# Redesigning a minibinder for a Paenibacillus RNase H type-1 protein

The target is an RNase H type-1 domain-containing protein from Paenibacillus, possibly just one domain of it.

Target sequence: MNTTYQDKLIKQAYTVTSIRQNIINTGQISLYCDYAGFASLNKYGVACCLVHNRSISVTAKQLHNTEDFGSIYGELQAIAFSLELLAQALQQQQPKIAVIYTDCSTIDLILAKDYFADLRCQTLRDEIQQTIQELKLSRPEVTVIIRYISRHKKNNALHQMAHHAARASIR

Starting minibinder: MKEFKKLLKKYEKGTKAERVQLALEILDLAEEIFNEMGDDELFEAIDDADDAVEDYDAGNVSAKEVKKRLEKVVKVIEEKLSQ

The two are predicted to dock like this:
Amino acid sequence: MNTTYQDKLIKQAYTVTSIRQNIINTGQISLYCDYAGFASLNKYGVACCLVHNRSISVTAKQLHNTEDFGSIYGELQAIAFSLELLAQALQQQQPKIAVIYTDCSTIDLILAKDYFADLRCQTLRDEIQQTIQELKLSRPEVTVIIRYISRHKKNNALHQMAHHAARASIR
Amino acid sequence: MKEFKKLLKKYEKGTKAERVQLALEILDLAEEIFNEMGDDELFEAIDDADDAVEDYDAGNVSAKEVKKRLEKVVKVIEEKLSQ
């Protein structure tokens, strides 16, 4: 069941042509992910807004991190969560393409980077790449893309819905 | 609405972590009212305050600026409930 907050954002999403097209698309699954954290409270969360074939679903979970590993780690956790939800969706849907949208503007560099100062970021990035390769082997007909999207929340209501859900998971 | 004023007074006296927690409690209560009311002005005020709390936690905005935006949320609620 959607909250009034979600209903308002869903209405806003339909007013923007490119976003509406992602919602109605039957050949593409679109996943808008985000991370929210309050370091002073040591509370963190991730969320994903998955859209496909006129269906909009928002899933969030609280993270049980014991330390603040920085925003890059949080963005990678959000992407990993979206890949988990994508794998579940692929059990019942047969898109040609799946796109995970992140507001991490350096995501291409992070995925290509040889070494990280923080080994936990490196491990998580490597796990993301391994999951994508496993999907390529099991579902070669599906192209999986991770893509940067504009960071302005008001301009993309689906991303804003993911951000709000991530915050709500840790309130 | 006495609960909002009680939480705001605690906010003024809090540490950084206490201020973040109290601000989020205020916004949780405000969102419950928004979910019943659906008012656009309240939606905007809550969104602005949420952003300020994140910025405050990150060290980019003052505790006074957060308080100002929280007070705006409460003021909008009072105005709409009195109609």

Every structure and binding effect described here is predicted by computation, not measured.

## Around the target's Tyr5 and Lys8

If D40L were built, replacing the binder's helix 3 aspartate that forms a salt bridge with the target's Lys8, would it beat the starting design?

Probably not; it is predicted to fall far short, and the starting design remains the baseline. The mutant has no reliable modelled pose, so its contacts are unknown. Leucine cannot pair with a lysine's charge, which suggests that this salt bridge helps anchor the binder.

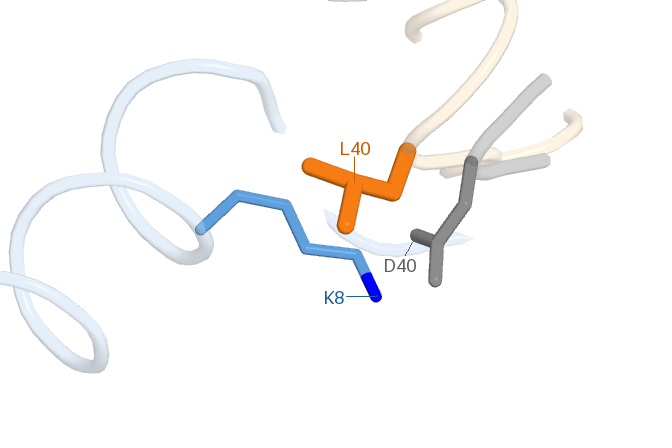
D40L beside the target's Lys8, with the old side chain gray, the new one orange and target residues blue. Only one of the repeated predictions is pictured each time, with dashes for its possible hydrogen bonds; only those that persist from model to model count as bonds in the text.

The binder's Phe43, also on helix 3, rests against the target's Tyr5, Lys8 and Leu9. Is F43M a good or bad idea for binding?

A good one by prediction: affinity rises, and this mutant becomes the baseline. Met43 keeps the same partners, and new hydrogen bonds join the binder's Gly38 backbone to the target's Lys8 and the binder's Asp47 to Tyr5. Farther off, the binder's Glu54 lets go of the target's Phe38 and His163. A flexible methionine may let the surfaces settle together more easily than a rigid ring does.

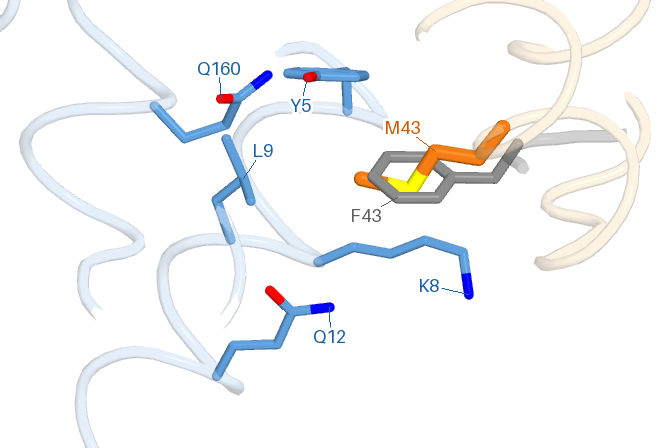
F43M with the target's Tyr5, Lys8, Leu9, Gln12 and Gln160.

## The Arg167 patch and the Tyr5 end

On helix 3, the binder's Asp50 lies against the target's Arg167 and forms salt bridges with it and Arg171. What does D50E do to the interaction?

Nothing notable; the predicted interaction holds, and the baseline keeps Asp50. Glutamate preserves the charge and the same salt bridges, which probably explains the tie. The binder's Val53 and Glu54 also come against the target's Phe38, to no evident benefit.

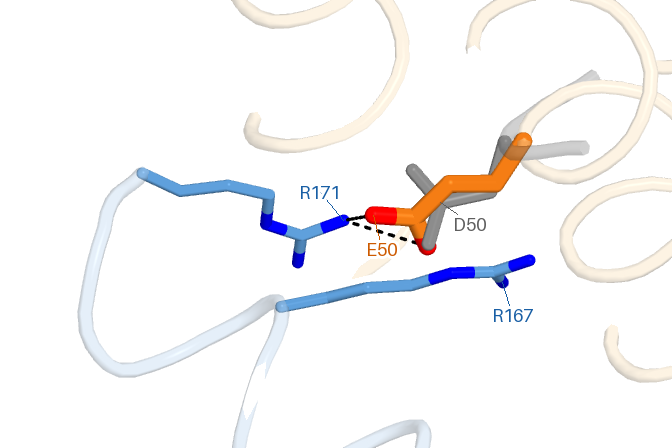
D50E with the target's Arg167 and Arg171.

Would you expect F34Y to destabilise the complex, given that the binder's Phe34, on helix 2, nestles against the target's Thr4, Tyr5 and Lys8?

Yes, the complex is likely destabilised, and the substitution is dropped. Tyr34 keeps Thr4 and Tyr5 but loses Lys8, while the binder's Met43 slips off Lys8 and Leu9. The added hydroxyl may disturb the local packing, at least in this baseline.

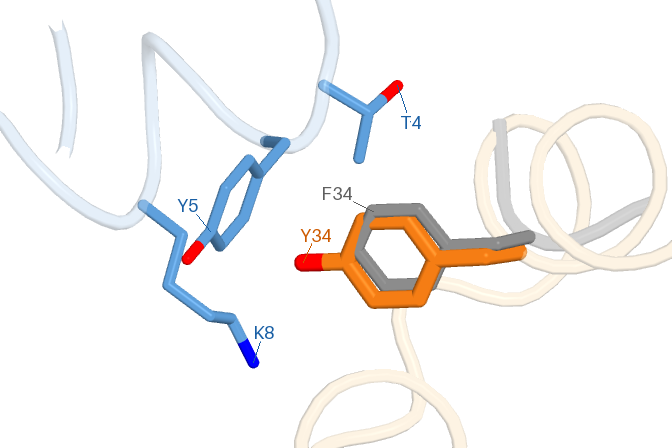
F34Y with the target's Thr4, Tyr5 and Lys8.

The binder's Glu54, on helix 3, makes a salt bridge with the target's Arg167. Is E54A something I'd regret ordering?

No, it improves predicted binding and becomes the baseline. Ala54 only grazes the target's Phe38 and Arg167, and the binder's Asp51 gains a hydrogen bond to the target's His163. The binder's Asp50 still pairs with Arg167, so Glu54's charge may have been dispensable, though the contacts do not fully explain a gain.

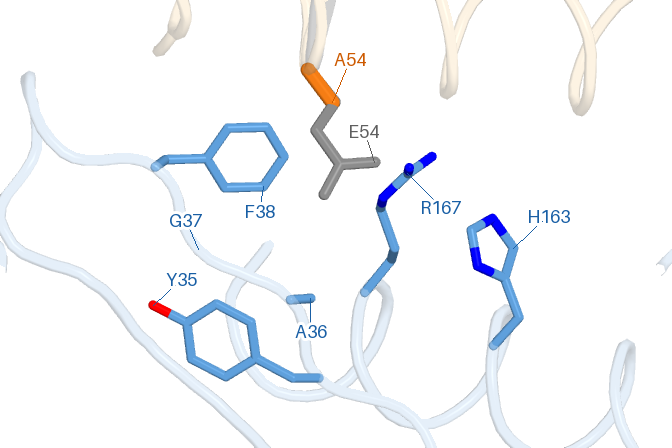
E54A with the target's Tyr35, Ala36, Gly37, Phe38, His163 and Arg167.

In this baseline the binder's Asp50 pairs with the target's Arg167 and Arg171, and also has a backbone hydrogen bond with Arg167. After D50E, how well does it bind?

Probably less well than before, so Asp50 stays. Glu50 touches both arginines but keeps a salt bridge only with Arg171, and the hydrogen bond disappears. Losing the charge pairing with Arg167 may matter more now that Glu54 is not there to cover for it.

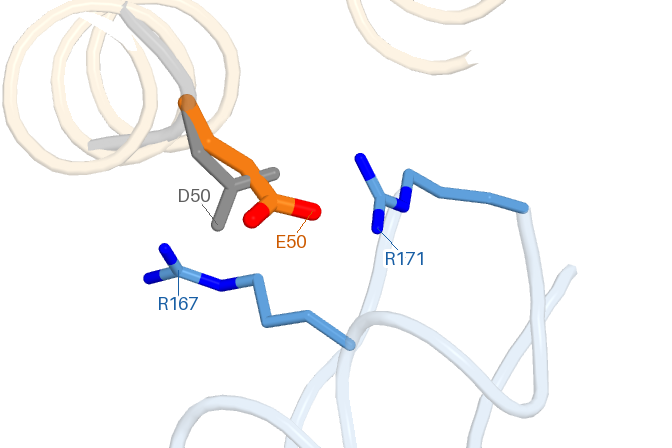
D50E with the target's Arg167 and Arg171.

The binder's Asp28, on helix 2, pairs with the target's Arg171; Phe34 contacts Thr4, Tyr5 and Lys8; Asp50 holds both arginines; and Ala54 skims Phe38 and Arg167. Would D28S+F34Y+D50E+A54E beat the baseline?

Most likely, yes: predicted binding improves, and all four substitutions are carried forward. Ser28 hardly reaches Arg171, and Tyr34 and Met43 again lose Lys8. Glu50 pairs with Arg171, while the restored Glu54 pairs with Arg167 and joins the binder's Val53 against Phe38. This division of the arginines may suit the target, but no single substitution can take the credit. F34Y and D50E each hurt alone in an earlier baseline, so context evidently matters.

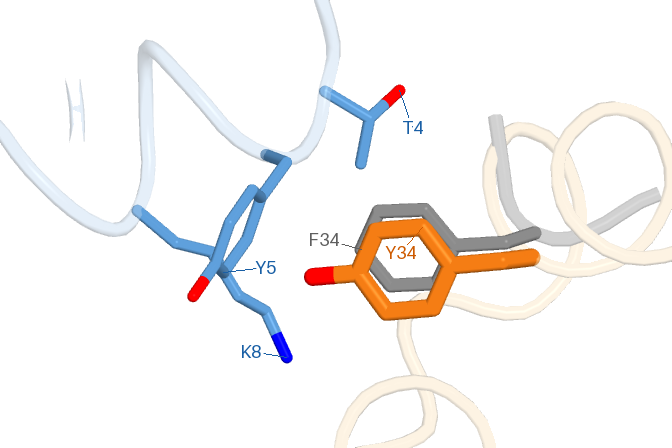
F34Y with the target's Thr4, Tyr5 and Lys8.

## Near the target's His164 and Arg171

The binder's Glu31, on helix 2, hydrogen-bonds to the target's His164 and pairs with Arg171. Its loop residue Gly38 bonds through the backbone to Lys8, Met43 leans on Tyr5, and Lys67 on helix 4 has no lasting target contact. Is E31L+G38S+M43D+K67E a good or bad idea?

A bad one by prediction: binding drops sharply, and the baseline stands. Leu31 loses His164 and only brushes Arg171, Ser38 trades Lys8 for a faint touch on the target's Thr4, and Glu67 stays clear. Asp43 keeps Tyr5 and hydrogen-bonds to it, but the binder's Tyr34 and Asn35 lose interactions with Thr4. Removing Glu31's polar bonds or putting a charge at a hydrophobic site could each be costly; this mutant cannot separate the causes.

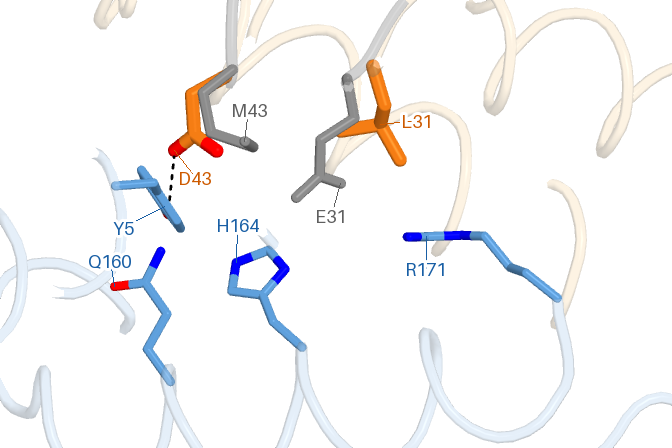
E31L and M43D with the target's Tyr5, Gln160, His164 and Arg171.

The binder's Ser28 makes only glancing contact with the target's Arg171. What does S28Y do to the interaction?

It loosens the predicted interaction greatly and is not kept. Tyr28 does lie against Arg171, but the distant backbone hydrogen bond from the binder's Gly38 to the target's Lys8 is lost. The bulky ring may nudge the whole binder out of position.

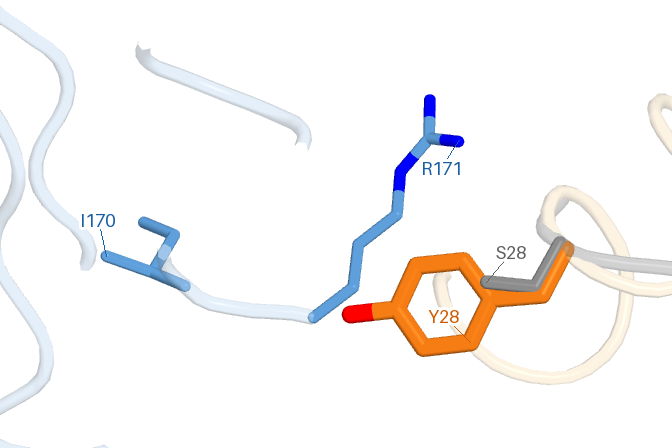
S28Y with the target's Ile170 and Arg171.

## The Phe38 patch and the margins

The binder's Ala58, on helix 3, has no consistent contact with the target. Would you expect A58K to destabilise the complex?

No, its stability likely stays the same, and Ala58 is retained. Lys58 finds no partner either, so its charge presumably has little to act on.

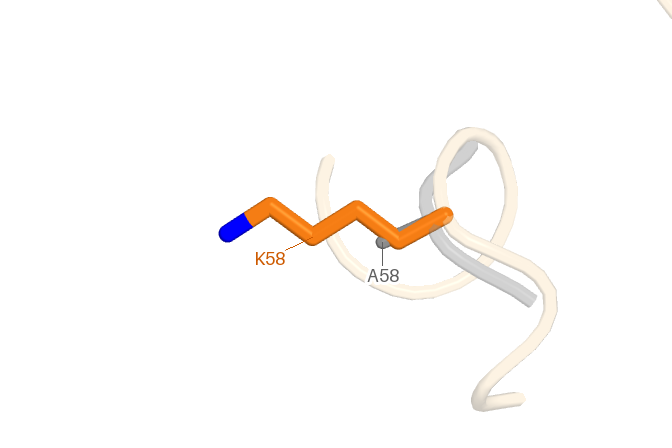
A58K, with no target residue near enough to draw.

On the binder's helix 2, Leu24 sits against the target's Phe38, Ser28 grazes Arg171, and Tyr34 covers Thr4 and Tyr5. On helix 3, Asp57 touches Phe38 and hydrogen-bonds to the target's Ser40 and to the backbone of Ala39 and Ser40. Would I regret ordering L24I+S28K+Y34A+D57N?

Probably; predicted binding gets much worse, so the baseline is unchanged. Ile24 keeps Phe38 and reaches Arg171, but Lys28 brings a like charge near that arginine, and Ala34 scarcely meets Tyr5. Asn57 holds Ser40 while losing Phe38 and the backbone bonds, and the binder's Glu31 leaves His164. Lost aromatic packing, charge repulsion and lost hydrogen bonds are all plausible causes, and none is isolated.

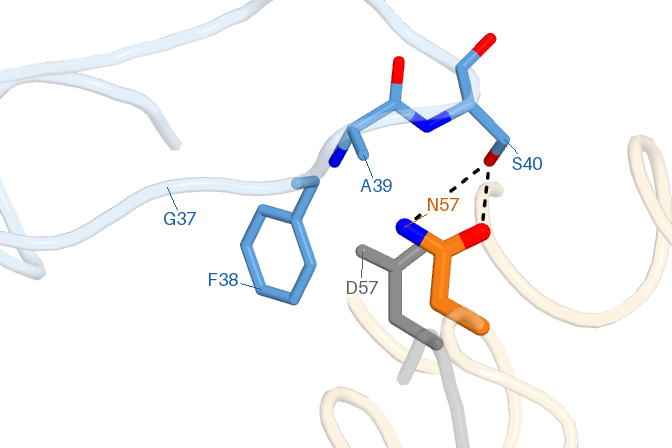
D57N with the target's Gly37, Phe38, Ala39 and Ser40.

The binder's Glu36, on helix 2, does not engage the target. After E36V, how well does the design bind?

Probably about as well as before, and Glu36 stays. Val36 also remains out of contact. The binder's Gly38 loses its hydrogen bond to the target's Lys8, which suggests that this loss alone cannot explain the large drops seen in other mutants.

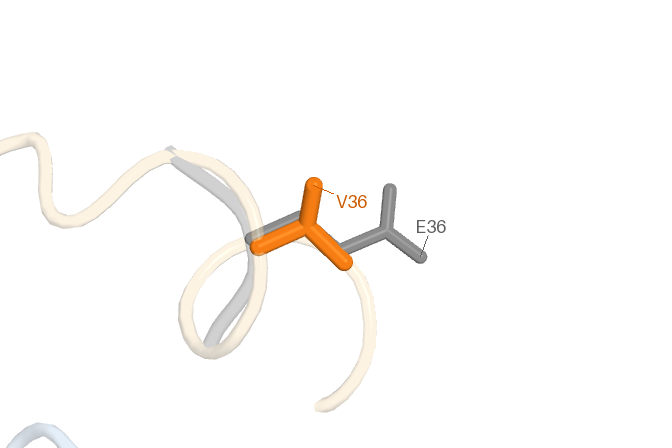
E36V, with no target residue near enough to draw.

If I26V were built, trimming a binder helix 2 residue with no regular target contact, would it beat the baseline?

Probably not; they are predicted to be even, and Ile26 remains. Val26 is likewise off the interface, and the binder seems to tolerate one less methyl group there.

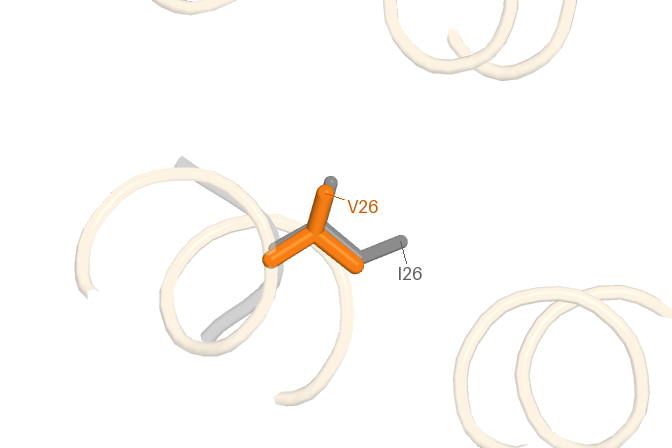
I26V, with no target residue near enough to draw.

The binder's Ser82, near the end of helix 4, has no stable partner on the target. Is S82K a good or bad idea?

Neither, really: predicted binding holds steady, and the substitution is left out. Lys82 makes no lasting contact, which probably explains the lack of effect.

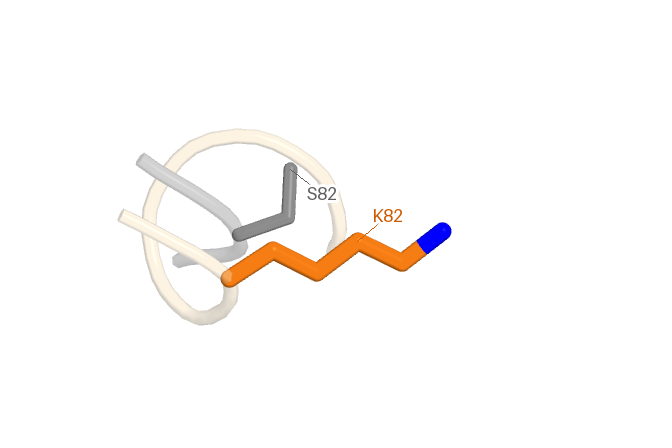
S82K, with no target residue near enough to draw.

## Between the target's Arg167 and Arg171

The binder's Glu50 lies along the target's Arg167 and forms a salt bridge with Arg171. What does E50H do to the interaction?

Little; the modelled interaction holds, and Glu50 is kept. His50 hydrogen-bonds to Arg171 and presses against both arginines and the target's Phe38. The ring's broader contact may make up for the missing negative charge.

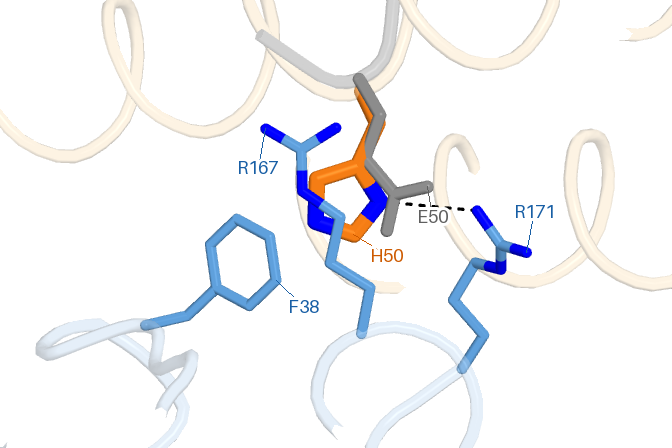
E50H with the target's Phe38, Arg167 and Arg171.

Starting from that same Glu50, with its hold on the target's arginines, would you expect E50N to destabilise the complex?

Yes, the complex is likely destabilised, and by a lot, so Glu50 stays. Asn50 still touches Arg167 and hydrogen-bonds to Arg171, but the binder's Asp51 loses its salt bridge to Arg167 and Val53 leaves the target's Phe38. Asparagine has neither the charge of aspartate or glutamate nor the broad ring of histidine, and this site may need one or the other.

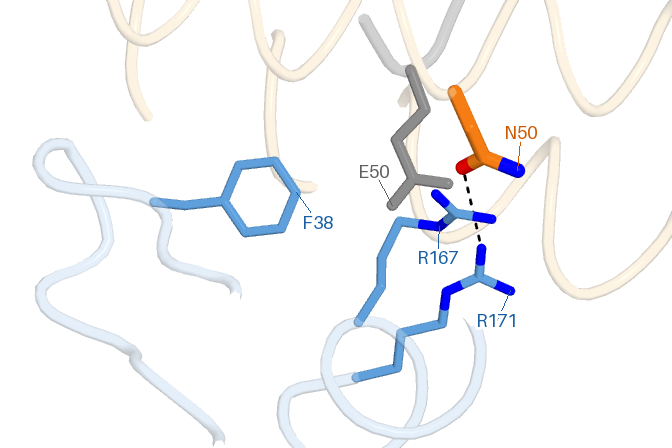
E50N with the target's Phe38, Arg167 and Arg171.

## The whole interface

The best design differs from the start by D28S+F34Y+F43M+D50E. It is predicted to bind far better, with a confidently modelled interface.

Final sequence: MKEFKKLLKKYEKGTKAERVQLALEILSLAEEIYNEMGDDELMEAIDDAEDAVEDYDAGNVSAKEVKKRLEKVVKVIEEKLSQ

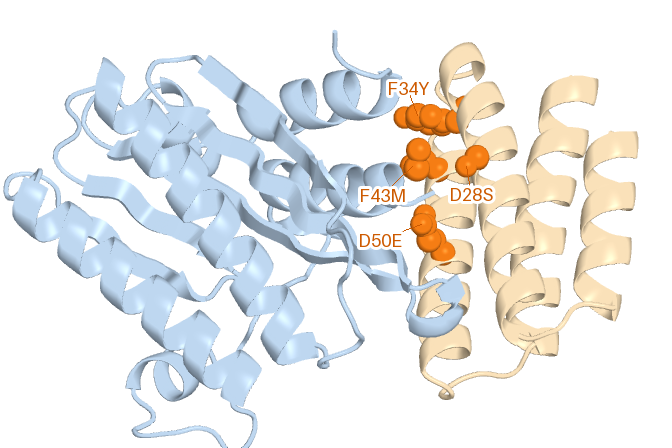
The final complex, with the target pale blue, the binder pale orange and side chains that differ from the start as orange spheres.

What does this target want from a binder?

The predictions favor acidic side chains facing its basic ones: the binder's Asp40 at Lys8, Glu31 at His164 and Arg171, Glu50 at Arg171, and Asp51 at Lys153 and Arg167. Glu54 also pairs with Arg167, although alanine did better there alongside Asp50. Histidine can stand in at position 50.

They also favor nonpolar cover. The binder's Val20, Leu24 and Val53 meet the target's Phe38, with Asp57 hydrogen-bonding to the neighbouring Ala39 and Ser40. At the target's Tyr5, the favored partners are a flexible Met43 and an aromatic residue at binder position 34, where the choice of ring depends on the other substitutions.

The predictions argue against leucine at binder position 40, asparagine at 50 and a bulky ring at 28. Stripping the charge from 31 or 57, adding one at 43, or shrinking 34 is also suspect, though these were tested only in combination. The substitutions tried at 26, 36, 58 and 82, all without steady target contact, offer no predicted gain.